# One Edit at a Time: A Nanobody and the Divalent Cation Tolerance Protein

The target is a divalent cation tolerance protein.

Target sequence: MFSICYVTTPTMIVASTLSKILVQNRRVAACVNIVPSVTSVYEWEGELKEDTECLMIIKTQTSRVKDIIELVKANHPYDCPEIISMPMGEGYVPYLDWISQKTGSRIG

Starting nanobody, numbered straight along the chain: QVQLVESGGGLVQAGGSLRLSCAASGSVSSIYIMGWYRQAPGKQRELVAAINSDGDLEYADSVKGRFTLSRDNAKNTVYLQMNSLKPEDTAVYYCNVVSGRRYWGQGTQVTVSS

Co-folded model of the target and the binder:
Amino acid sequence: MFSICYVTTPTMIVASTLSKILVQNRRVAACVNIVPSVTSVYEWEGELKEDTECLMIIKTQTSRVKDIIELVKANHPYDCPEIISMPMGEGYVPYLDWISQKTGSRIG
Amino acid sequence: QVQLVESGGGLVQAGGSLRLSCAASGSVSSIYIMGWYRQAPGKQRELVAAINSDGDLEYADSVKGRFTLSRDNAKNTVYLQMNSLKPEDTAVYYCNVVSGRRYWGQGTQVTVSS
Repeated sequence: MFSICYVTTPTMIVASTLSKILVQNRRVAACVNIVPSVTSVYEWEGELKEDTECLMIIKTQTSRVKDIIELVKANHPYDCPEIISMPMGEGYVPYLDWISQKTGSRIG
Repeated sequence: QVQLVESGGGLVQAGGSLRLSCAASGSVSSIYIMGWYRQAPGKQRELVAAINSDGDLEYADSVKGRFTLSRDNAKNTVYLQMNSLKPEDTAVYYCNVVSGRRYWGQGTQVTVSS
């Protein structure tokens, strides 16, 4: 079973550094795509806010999502970073197998 | 554990310069981000400048060309050289180290008078 995680970061240096931790150092994610500029639009205290952030799109096995949450919490400058996940649907099987191999688990 | 010692803040006239320093002592992991954030009254804390263990640098747009972040690896210290200071740079500046955990300095006040 596979999942995609979304994490926003305030800057590119946070996104790139977290990606190296997740993919290379701890091997809990197979790949991270970084979208360098997204606009976050939301209402706060009666005012419309528009923030520029980076978005990390993290591809992994579902069994690794809890590890990713803990690593992002520990290595993110904000106390409550945006971390959400969603299950993958169907995918290209060789690519899904590659995700499993890179995260140290076999598809059973 | 990491301990942070900040120095260099103060009062300066517009157009002037200050240099902030932040020394990290203790066990810093081989993968880290070190830098400075600032918070003006009534505003959210924002990035000023950061450097990671690979030497990648990032600056807020509002300080590019005026502020320079540098690092002394032997001392685990980052320096923020702030030139051409403006009244809008007035804020509390916080050293930040992210290395397996988040560490924040106590903050140092920078006040830029017109």

Every structure here is computed, and each change in binding is a prediction, not a measurement.

## Glu58 to Asp

Changing Glu58 to Asp gives a design predicted to score level with the start, so the starting nanobody remains the working design. Residue 58 is in CDR2. As glutamate, its side chain hydrogen-bonds to the backbone of the target's Met12 and Ile13 and rests against Thr11 and Ile13. Aspartate still touches Thr11 and Ile13, but it trades the backbone bonds for one to Thr11. Elsewhere, the binder's Tyr37 loses its contact with the target's Pro77. Aspartate has the same charge on a shorter side chain, which may be why so little changes overall.

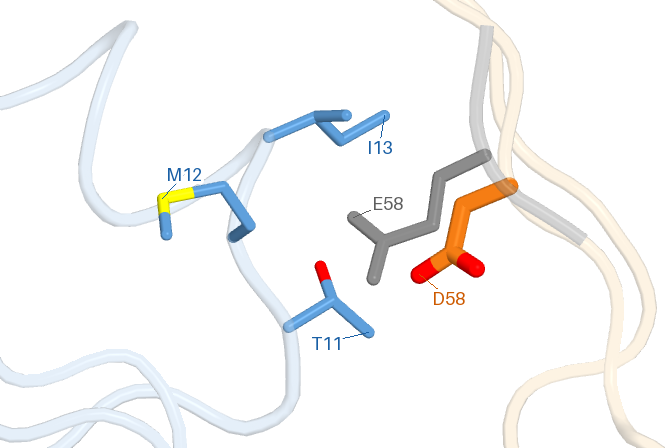
Glu58 to Asp, with the old side chain in gray, the new one in orange and the target's Thr11, Met12 and Ile13 in blue. In every panel, a dashed line is a polar contact in that particular model; the text counts only contacts that most of the models share.

## Asp56 to Arg, Asn96 to Tyr, Val98 to Gln

With Asp56 changed to Arg, Asn96 to Tyr and Val98 to Gln together, the design is predicted to rank far worse, and none of the three edits is kept. In the working design, Asp56 in CDR2 makes slight contact with the target's Ile13, and Asn96 in CDR3 does the same with Pro77. Val98, also in CDR3, lies firmly against Asn75. With the edits in place, the model no longer finds a placement for the binder that can be trusted, so there are no new contacts to read. Arg56 reverses a charge and Gln98 puts a polar group where a greasy one sat. Either could contribute, but the three edits cannot be separated.

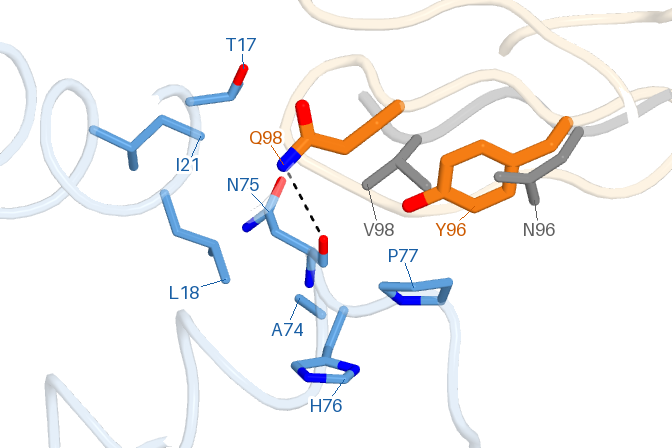
Val98 to Gln and Asn96 to Tyr, near the target's Ile21, Asn75, His76 and Pro77.

## Glu58 to Val, Val98 to Gln, Gly100 to Leu

Changing Glu58 to Val, Val98 to Gln and Gly100 to Leu yields a design that is expected to score below the working design, which stays as it was. Glu58 supplies side-chain bonds to the backbone of the target's Met12 and Ile13. Val98 covers Asn75, and the backbone of Gly100, in CDR3, hydrogen-bonds to that same Asn75. The edited binder has no dependable predicted position. Valine at 58 cannot make glutamate's side-chain hydrogen bonds, which is a plausible part of the loss, though the other two edits may matter as much.

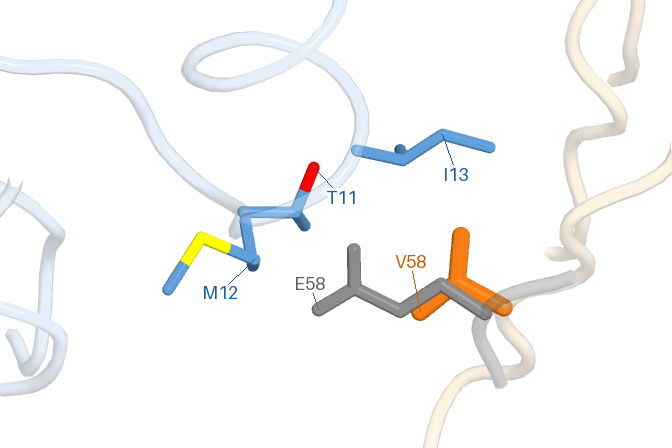
Glu58 to Val, beside the target's Thr11, Met12 and Ile13.

## Asn52 to Tyr

The change of Asn52 to Tyr is made alone, and the design is predicted to rank far worse. The working design keeps its asparagine. This CDR2 residue sits against the target's Ile13 and hydrogen-bonds to Thr17, both on a helix. After the edit, the predicted interface is too uncertain to interpret. Tyrosine is much larger than asparagine, so crowding is a reasonable inference. Because nothing else changes, the drop belongs to this position.

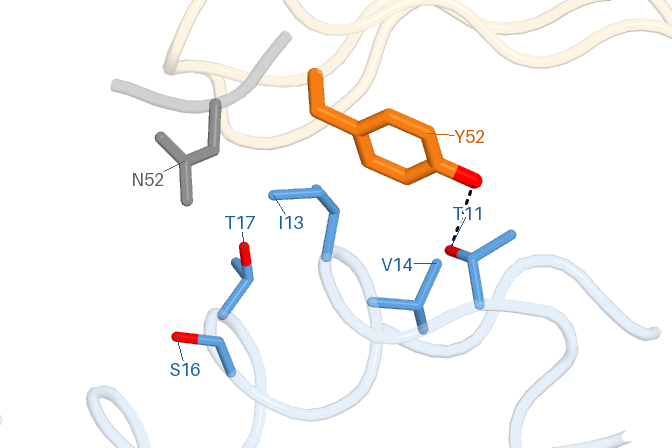
Asn52 to Tyr, near the target's Ile13, Ser16 and Thr17.

## Arg101 to Leu

Swapping Arg101 for Leu leaves the predicted score essentially unchanged, and the edit is not carried forward. Arg101 is in CDR3, and its recorded contact is a bond between its own backbone and that of the target's Ala74. Leu101 only grazes Ala74. The arginine side chain has no listed contact of its own here, which may explain why losing its charge costs nothing noticeable.

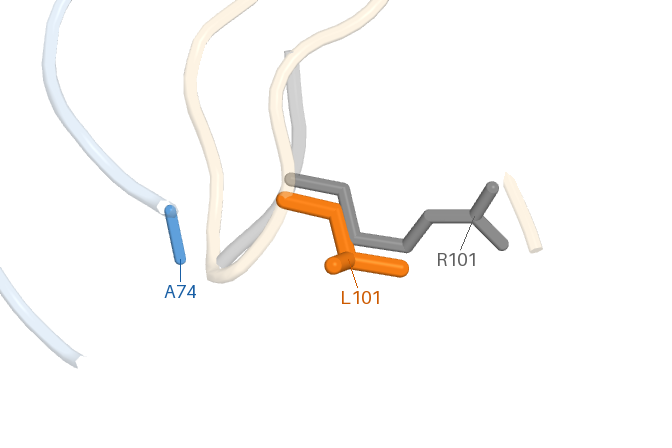
Arg101 to Leu, beside the target's Ala74.

## Gly100 to His

Replacing Gly100 with His produces a design predicted to score below the working design, so glycine stays. The backbone of Gly100 hydrogen-bonds to the target's Asn75. With histidine there, the binder's position can no longer be predicted with any assurance. Glycine has no side chain and histidine has a bulky ring, so lack of room is one possible reason. This single edit shows that histidine is poorly tolerated at 100 in this setting, but it says nothing about other side chains.

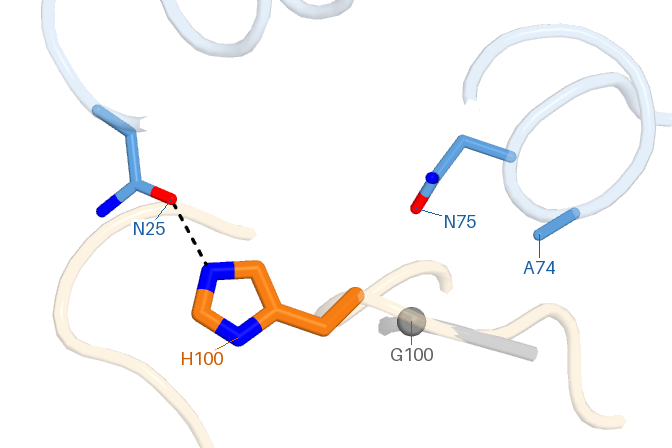
Gly100 to His, near the target's Asn25, Ala74 and Asn75.

## Tyr32 to Phe

Exchanging Tyr32 for Phe makes no real difference to the predicted ranking, and the working design is unchanged. Residue 32 is in CDR1, where tyrosine has only a light touch on the target's Thr17. Phenylalanine has the same. Arg102 of the binder loses its contact with the target's His76, with no visible effect on the outcome. The edit removes a hydroxyl group, and since that group has no listed bond to the target, a neutral result is unsurprising.

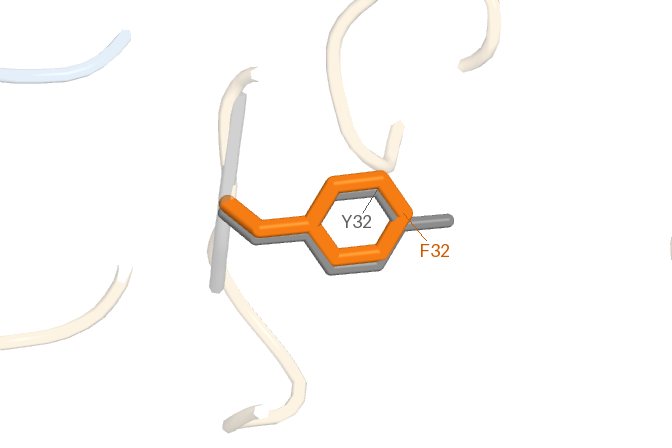
Tyr32 to Phe, with no target residue close enough to be drawn.

## Val98 to Ile

Val98 becomes Ile, and this design is predicted to rank better than the working design. It becomes the new working design. Valine at this CDR3 position rests on the target's Asn75; isoleucine does too, and also reaches Pro77. Some contacts disappear elsewhere: Tyr37 no longer meets Pro77, and Arg102 no longer lies against His76. Isoleucine is one carbon larger than valine and just as greasy, so the extra contact with Pro77 probably helps.

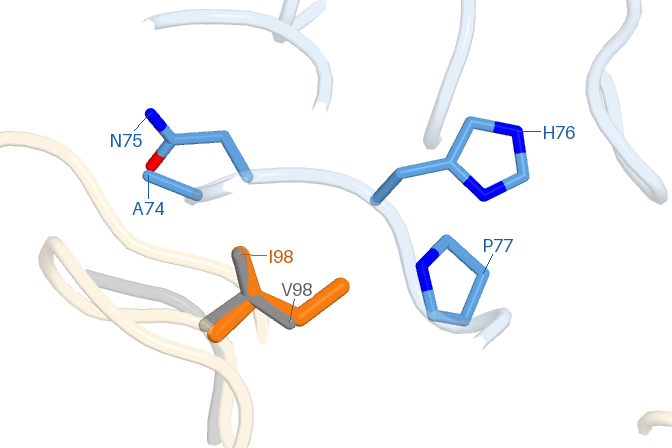
Val98 to Ile, near the target's Ala74, Asn75, His76 and Pro77.

## Ile31 to Thr, Ile98 to Ser, Arg102 to Phe

Here Ile31 becomes Thr, Ile98 becomes Ser and Arg102 becomes Phe, and the design is predicted to rank far worse. All three edits are dropped. Ile31, in CDR1, covers the target's Ile21 and Asn25, while Ile98 covers Asn75 and Pro77. Arg102, in CDR3, hydrogen-bonds through its side chain to the backbone of His76 and Tyr78, lies along Pro77 and forms a salt bridge with Asp79. No reliable arrangement is predicted afterwards. The edits remove greasy surface at two positions and a positive charge at the third, any of which could hurt, and the design does not show which matters most.

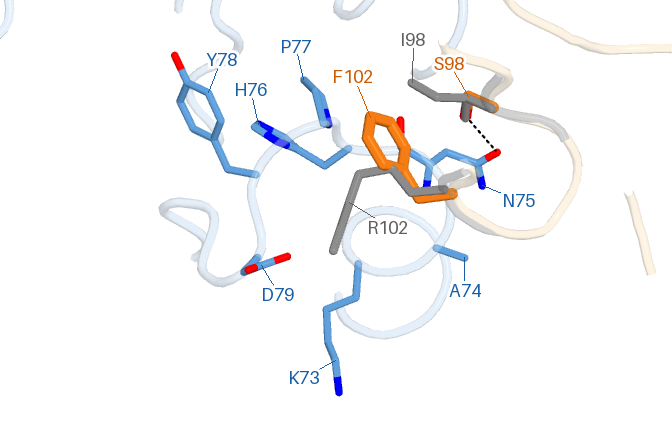
Arg102 to Phe and Ile98 to Ser, near the target's Asn75, His76, Pro77, Tyr78 and Asp79.

## Arg102 to Lys

On its own, Arg102 to Lys scores about level with the working design in the prediction and is not adopted. Lysine gives up the salt bridge with the target's Asp79. It keeps the side-chain bonds to the backbone of His76 and Tyr78 and the contact with Pro77, and it adds a bond to the backbone of Lys73. Its own backbone also pairs with that of Ala74. Nearby, Ile33 of the binder gains contact with Ile13. Lysine is also positively charged, and the gains and losses appear to balance.

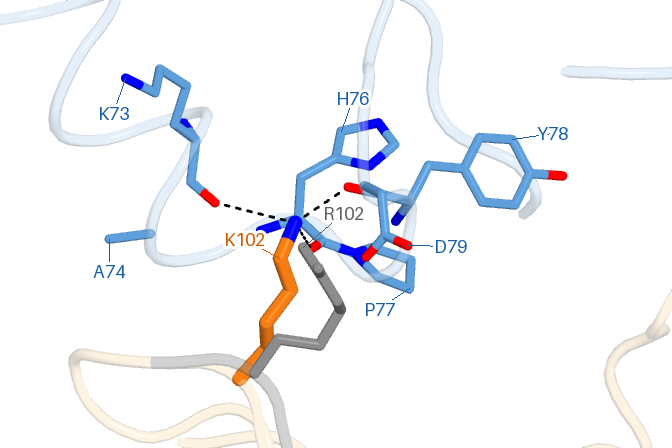
Arg102 to Lys, near the target's Lys73, Ala74, His76, Tyr78 and Asp79.

## Ile33 to Met, Gly100 to Gln, Arg102 to Lys

This design combines Ile33 to Met, Gly100 to Gln and Arg102 to Lys. It is predicted to rank better, and all three edits enter the working design. In CDR1, residue 33 moves from the target's Val14 and Thr17 to Ile13. Gln100 makes only a faint contact with Asn75, much as glycine did. Lys102 bonds to the backbone of Lys73, His76 and Tyr78 and lies against Ala74, Asn75 and His76, again without the salt bridge to Asp79.

The neighbors shift too. Tyr32 now meets Ile21 and Asn25 and hydrogen-bonds to Asn25, while Ile31 gives up both residues and Asn52 loses its bond to Thr17. Arg102 to Lys alone was neutral against this same working design, so the gain seems to need at least one of the other edits. Which one remains open.

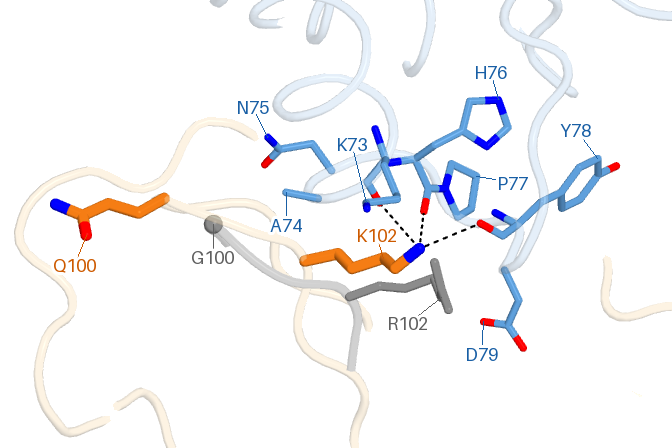
Arg102 to Lys and Gly100 to Gln, near the target's Lys73, Ala74, Asn75, His76 and Tyr78.

## Met33 to Phe, Glu58 to Ser, Ile98 to Val

Taking Met33 to Phe, Glu58 to Ser and Ile98 to Val gives a design predicted to fall far below the working design, which is retained. Met33 lies against the target's Ile13. Glu58 touches Ile13 as well and hydrogen-bonds to its backbone, and Ile98 covers Asn75. The edited binder cannot be placed with any certainty. Ser58 lacks glutamate's charge and length, and Val98 undoes an earlier helpful edit, but the blame cannot be divided among the three.

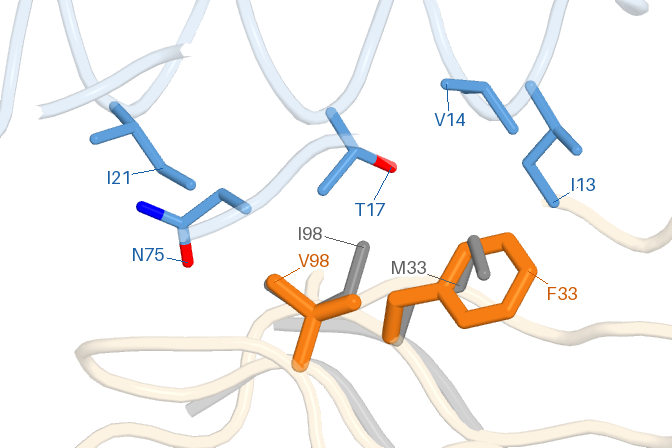
Met33 to Phe and Ile98 to Val, near the target's Ile13, Thr17, Ile21 and Asn75.

## Met33 to Trp, Asp54 to Glu, Glu58 to Leu

The edits Met33 to Trp, Asp54 to Glu and Glu58 to Leu go in together, and the predicted ranking is far worse. None is carried on. Met33 and Glu58 both meet the target's Ile13, and Asp54, in CDR2, forms a salt bridge with Lys20. The prediction offers no believable interface for the edited binder. Glu54 keeps the negative charge, whereas Leu58 loses one and Trp33 adds considerable bulk. Those two changes look the more disruptive, though that is only an inference.

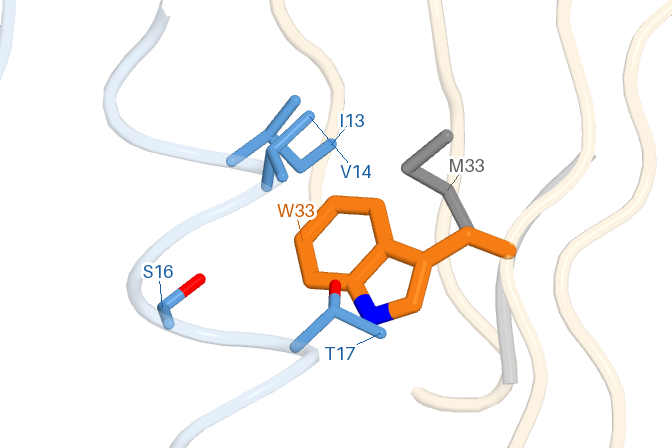
Met33 to Trp, laid onto the earlier design's pose beside the target's Ile13, Val14 and Thr17.

## Ala50 to Ser, Glu58 to Met, Ile98 to Thr

With Ala50 to Ser, Glu58 to Met and Ile98 to Thr, the design is again predicted to rank far worse, and the working design stands. Ala50, in CDR2, is a small residue resting on the target's Ile13, next to the contact and backbone bond that Glu58 makes there. Ile98 lies against Asn75. Once more, the edited binder has no settled predicted position. Met58 is uncharged and Thr98 is more polar than isoleucine, so both depart from chemistry that serves the working design. Their separate effects are unknown.

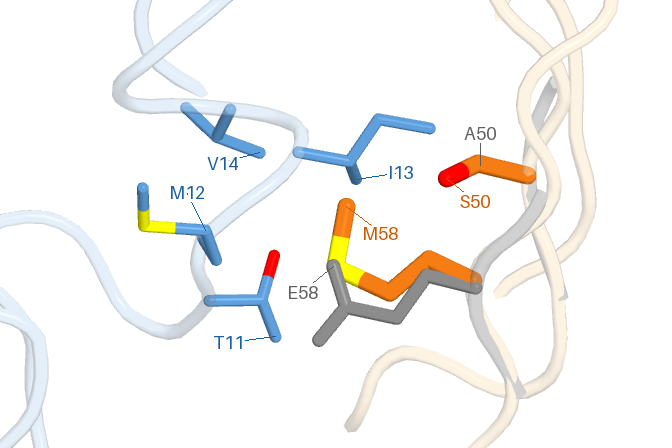
Glu58 to Met and Ala50 to Ser, laid onto the earlier design's pose beside the target's Thr11, Met12 and Ile13.

## Arg101 to His

Arg101 to His is tested alone and is predicted to score below the working design, so arginine remains. In this setting Arg101 lies against the target's Ala74, while His101 makes only slight contact with Ala74 and Asn75. Glu58 gains a hydrogen bond to Thr11, but Tyr32 loses its bond to Asn25 and Lys102 its contact with Asn75. The weaker contact at 101 and the losses nearby plausibly outweigh the one gain. Leucine was neutral here earlier, but in a different working design.

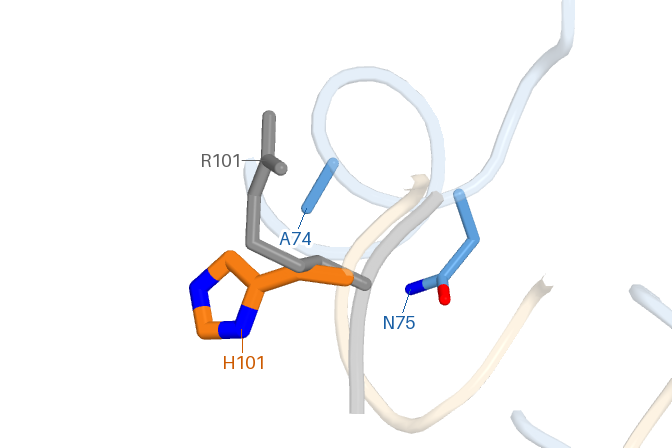
Arg101 to His, beside the target's Ala74 and Asn75.

## Lys102 to Arg

Returning Lys102 to Arg lowers the predicted ranking, and lysine is kept. Arginine regains the salt bridge with the target's Asp79 and still bonds to the backbone of His76 and Tyr78. It loses the bond to the backbone of Lys73 and the contacts with Ala74 and His76. Both residues are positively charged, so charge alone does not explain the result; the lost contacts may. The same exchange was neutral before residues 33 and 100 changed, which suggests that its value depends on its neighbors.

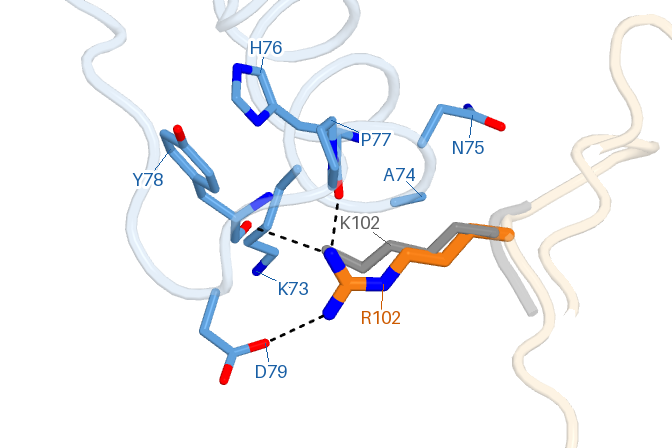
Lys102 to Arg, near the target's Lys73, Ala74, His76, Tyr78 and Asp79.

## Asn52 to Val

Asn52 to Val, another single edit, is predicted to rank far worse and is left out. In the current working design Asn52 lies against the target's Ile13, without the bond to Thr17 seen at the start. No trustworthy interface is predicted with valine. Valine is close to asparagine in size but cannot hydrogen-bond through its side chain, so polarity probably matters here. Tyrosine, which is polar but large, also failed badly in the prediction.

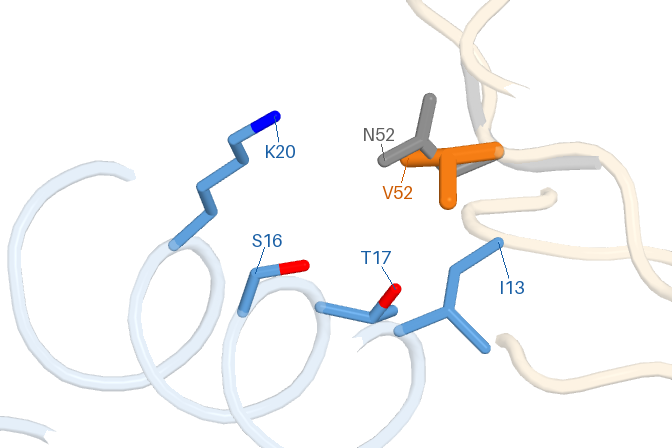
Asn52 to Val, laid onto the earlier design's pose beside the target's Ile13, Thr17 and Lys20.

## Tyr32 to Asp

Tyr32 to Asp is predicted to rank better, and aspartate joins the working design. Tyrosine touches the target's Ile21 and Asn25 and hydrogen-bonds to Asn25. Aspartate keeps the contact with Ile21 and the hydrogen bond, giving up only the broader contact with Asn25. Around it, Met33 reaches Thr17, Asn52 recovers its bond to Thr17, and the backbone of Arg101 bonds to Asn75. The smaller side chain may let its neighbors settle closer to the target.

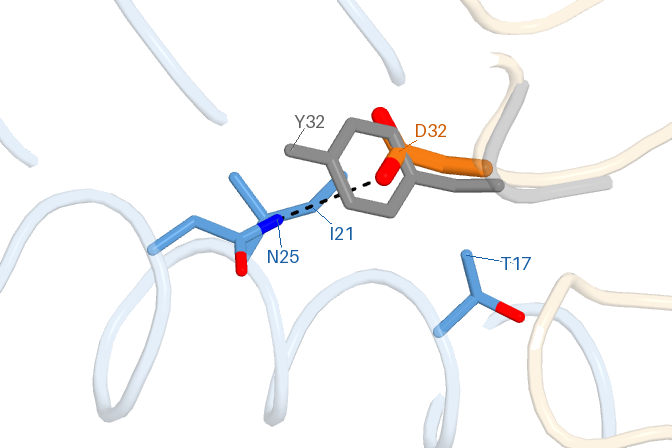
Tyr32 to Asp, near the target's Thr17, Ile21 and Asn25.

## Ile51 to Met, Leu57 to Phe, Lys102 to Phe

Ile51 becomes Met, Leu57 becomes Phe and Lys102 becomes Phe, in a design that is predicted to score below the working design. The edits are not kept. Residues 51 and 57, both in CDR2, have only marginal contact with the target's Ile13 before and after. Phe102 keeps the backbone pairing with Ala74 and lies against Asn75, His76 and Pro77, but the side-chain bonds to the backbone of His76 and Tyr78 are gone. Phenylalanine cannot make such bonds, which is the likeliest cost. Tyr37 also loses Pro77, and Met33 exchanges Thr17 for Val14, while Ile98 gains Thr17.

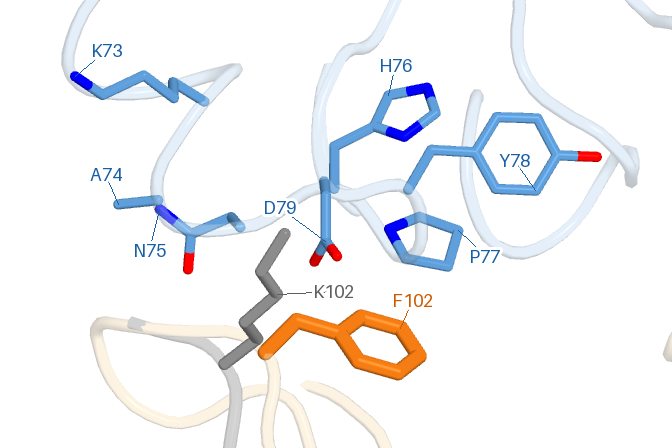
Lys102 to Phe, near the target's Asn75, His76, Pro77 and Tyr78.

## The Best Design

The best design overall is the one reached with Tyr32 to Asp. It also carries Ile33 to Met, Val98 to Ile, Gly100 to Gln and Arg102 to Lys, and it is predicted to rank far better than the start.

Final sequence: QVQLVESGGGLVQAGGSLRLSCAASGSVSSIDMMGWYRQAPGKQRELVAAINSDGDLEYADSVKGRFTLSRDNAKNTVYLQMNSLKPEDTAVYYCNVISQRKYWGQGTQVTVSS

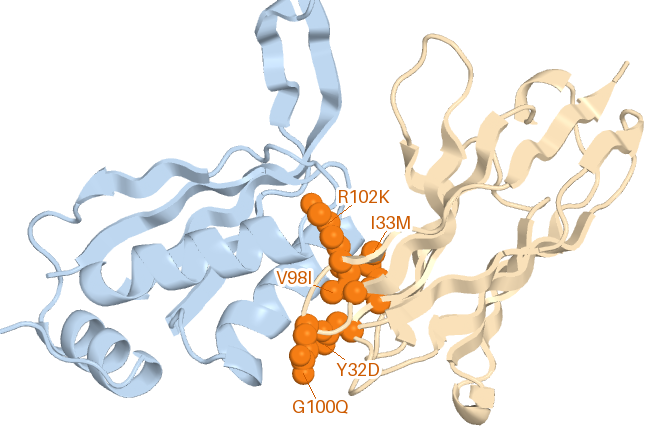
The whole final complex, with the target in pale blue, the binder in pale orange and the side chains that differ from the start as orange spheres.

## What This Target Wants from a Binder

The predictions favor a binder that covers the helix around the target's Ile13, Thr17 and Lys20 while its CDR3 follows the stretch from Ala74 to Tyr78.

On the first surface, position 52 gives the clearest lesson. Asparagine is favored, and both tyrosine and valine are predicted to do great harm on their own. Position 58 favors an acid: aspartate is about as good as glutamate, while valine, serine, leucine and methionine appear only in designs that fall behind, always alongside other edits. Asp54 and Asp56 both form salt bridges with Lys20 in the final design, so negative charge suits this spot, although neither position was tested alone. Small Ala50 also fits against Ile13.

In CDR1, aspartate is favored at 32, where it bonds to Asn25. Methionine at 33 belongs to a successful combination, while phenylalanine and tryptophan appear only in failing ones.

In CDR3, position 98 favors a greasy, branched side chain, with isoleucine ahead of valine in the one direct test. The polar replacements all sit in designs that rank worse, though never alone. Position 102 favors lysine, which bonds to the target's backbone; arginine matches it only in the earlier setting, and phenylalanine appears only in losing combinations. Arginine is preferred to histidine at 101. At 100, histidine is unfavorable, but glutamine is acceptable in the right company.

The predictions advise against bulky or purely greasy replacements at 52, loss of the acid at 58 and polar groups at 98. They also suggest retesting an edit when its neighbors change, since the exchange at 102 is neutral in one setting and matters in another.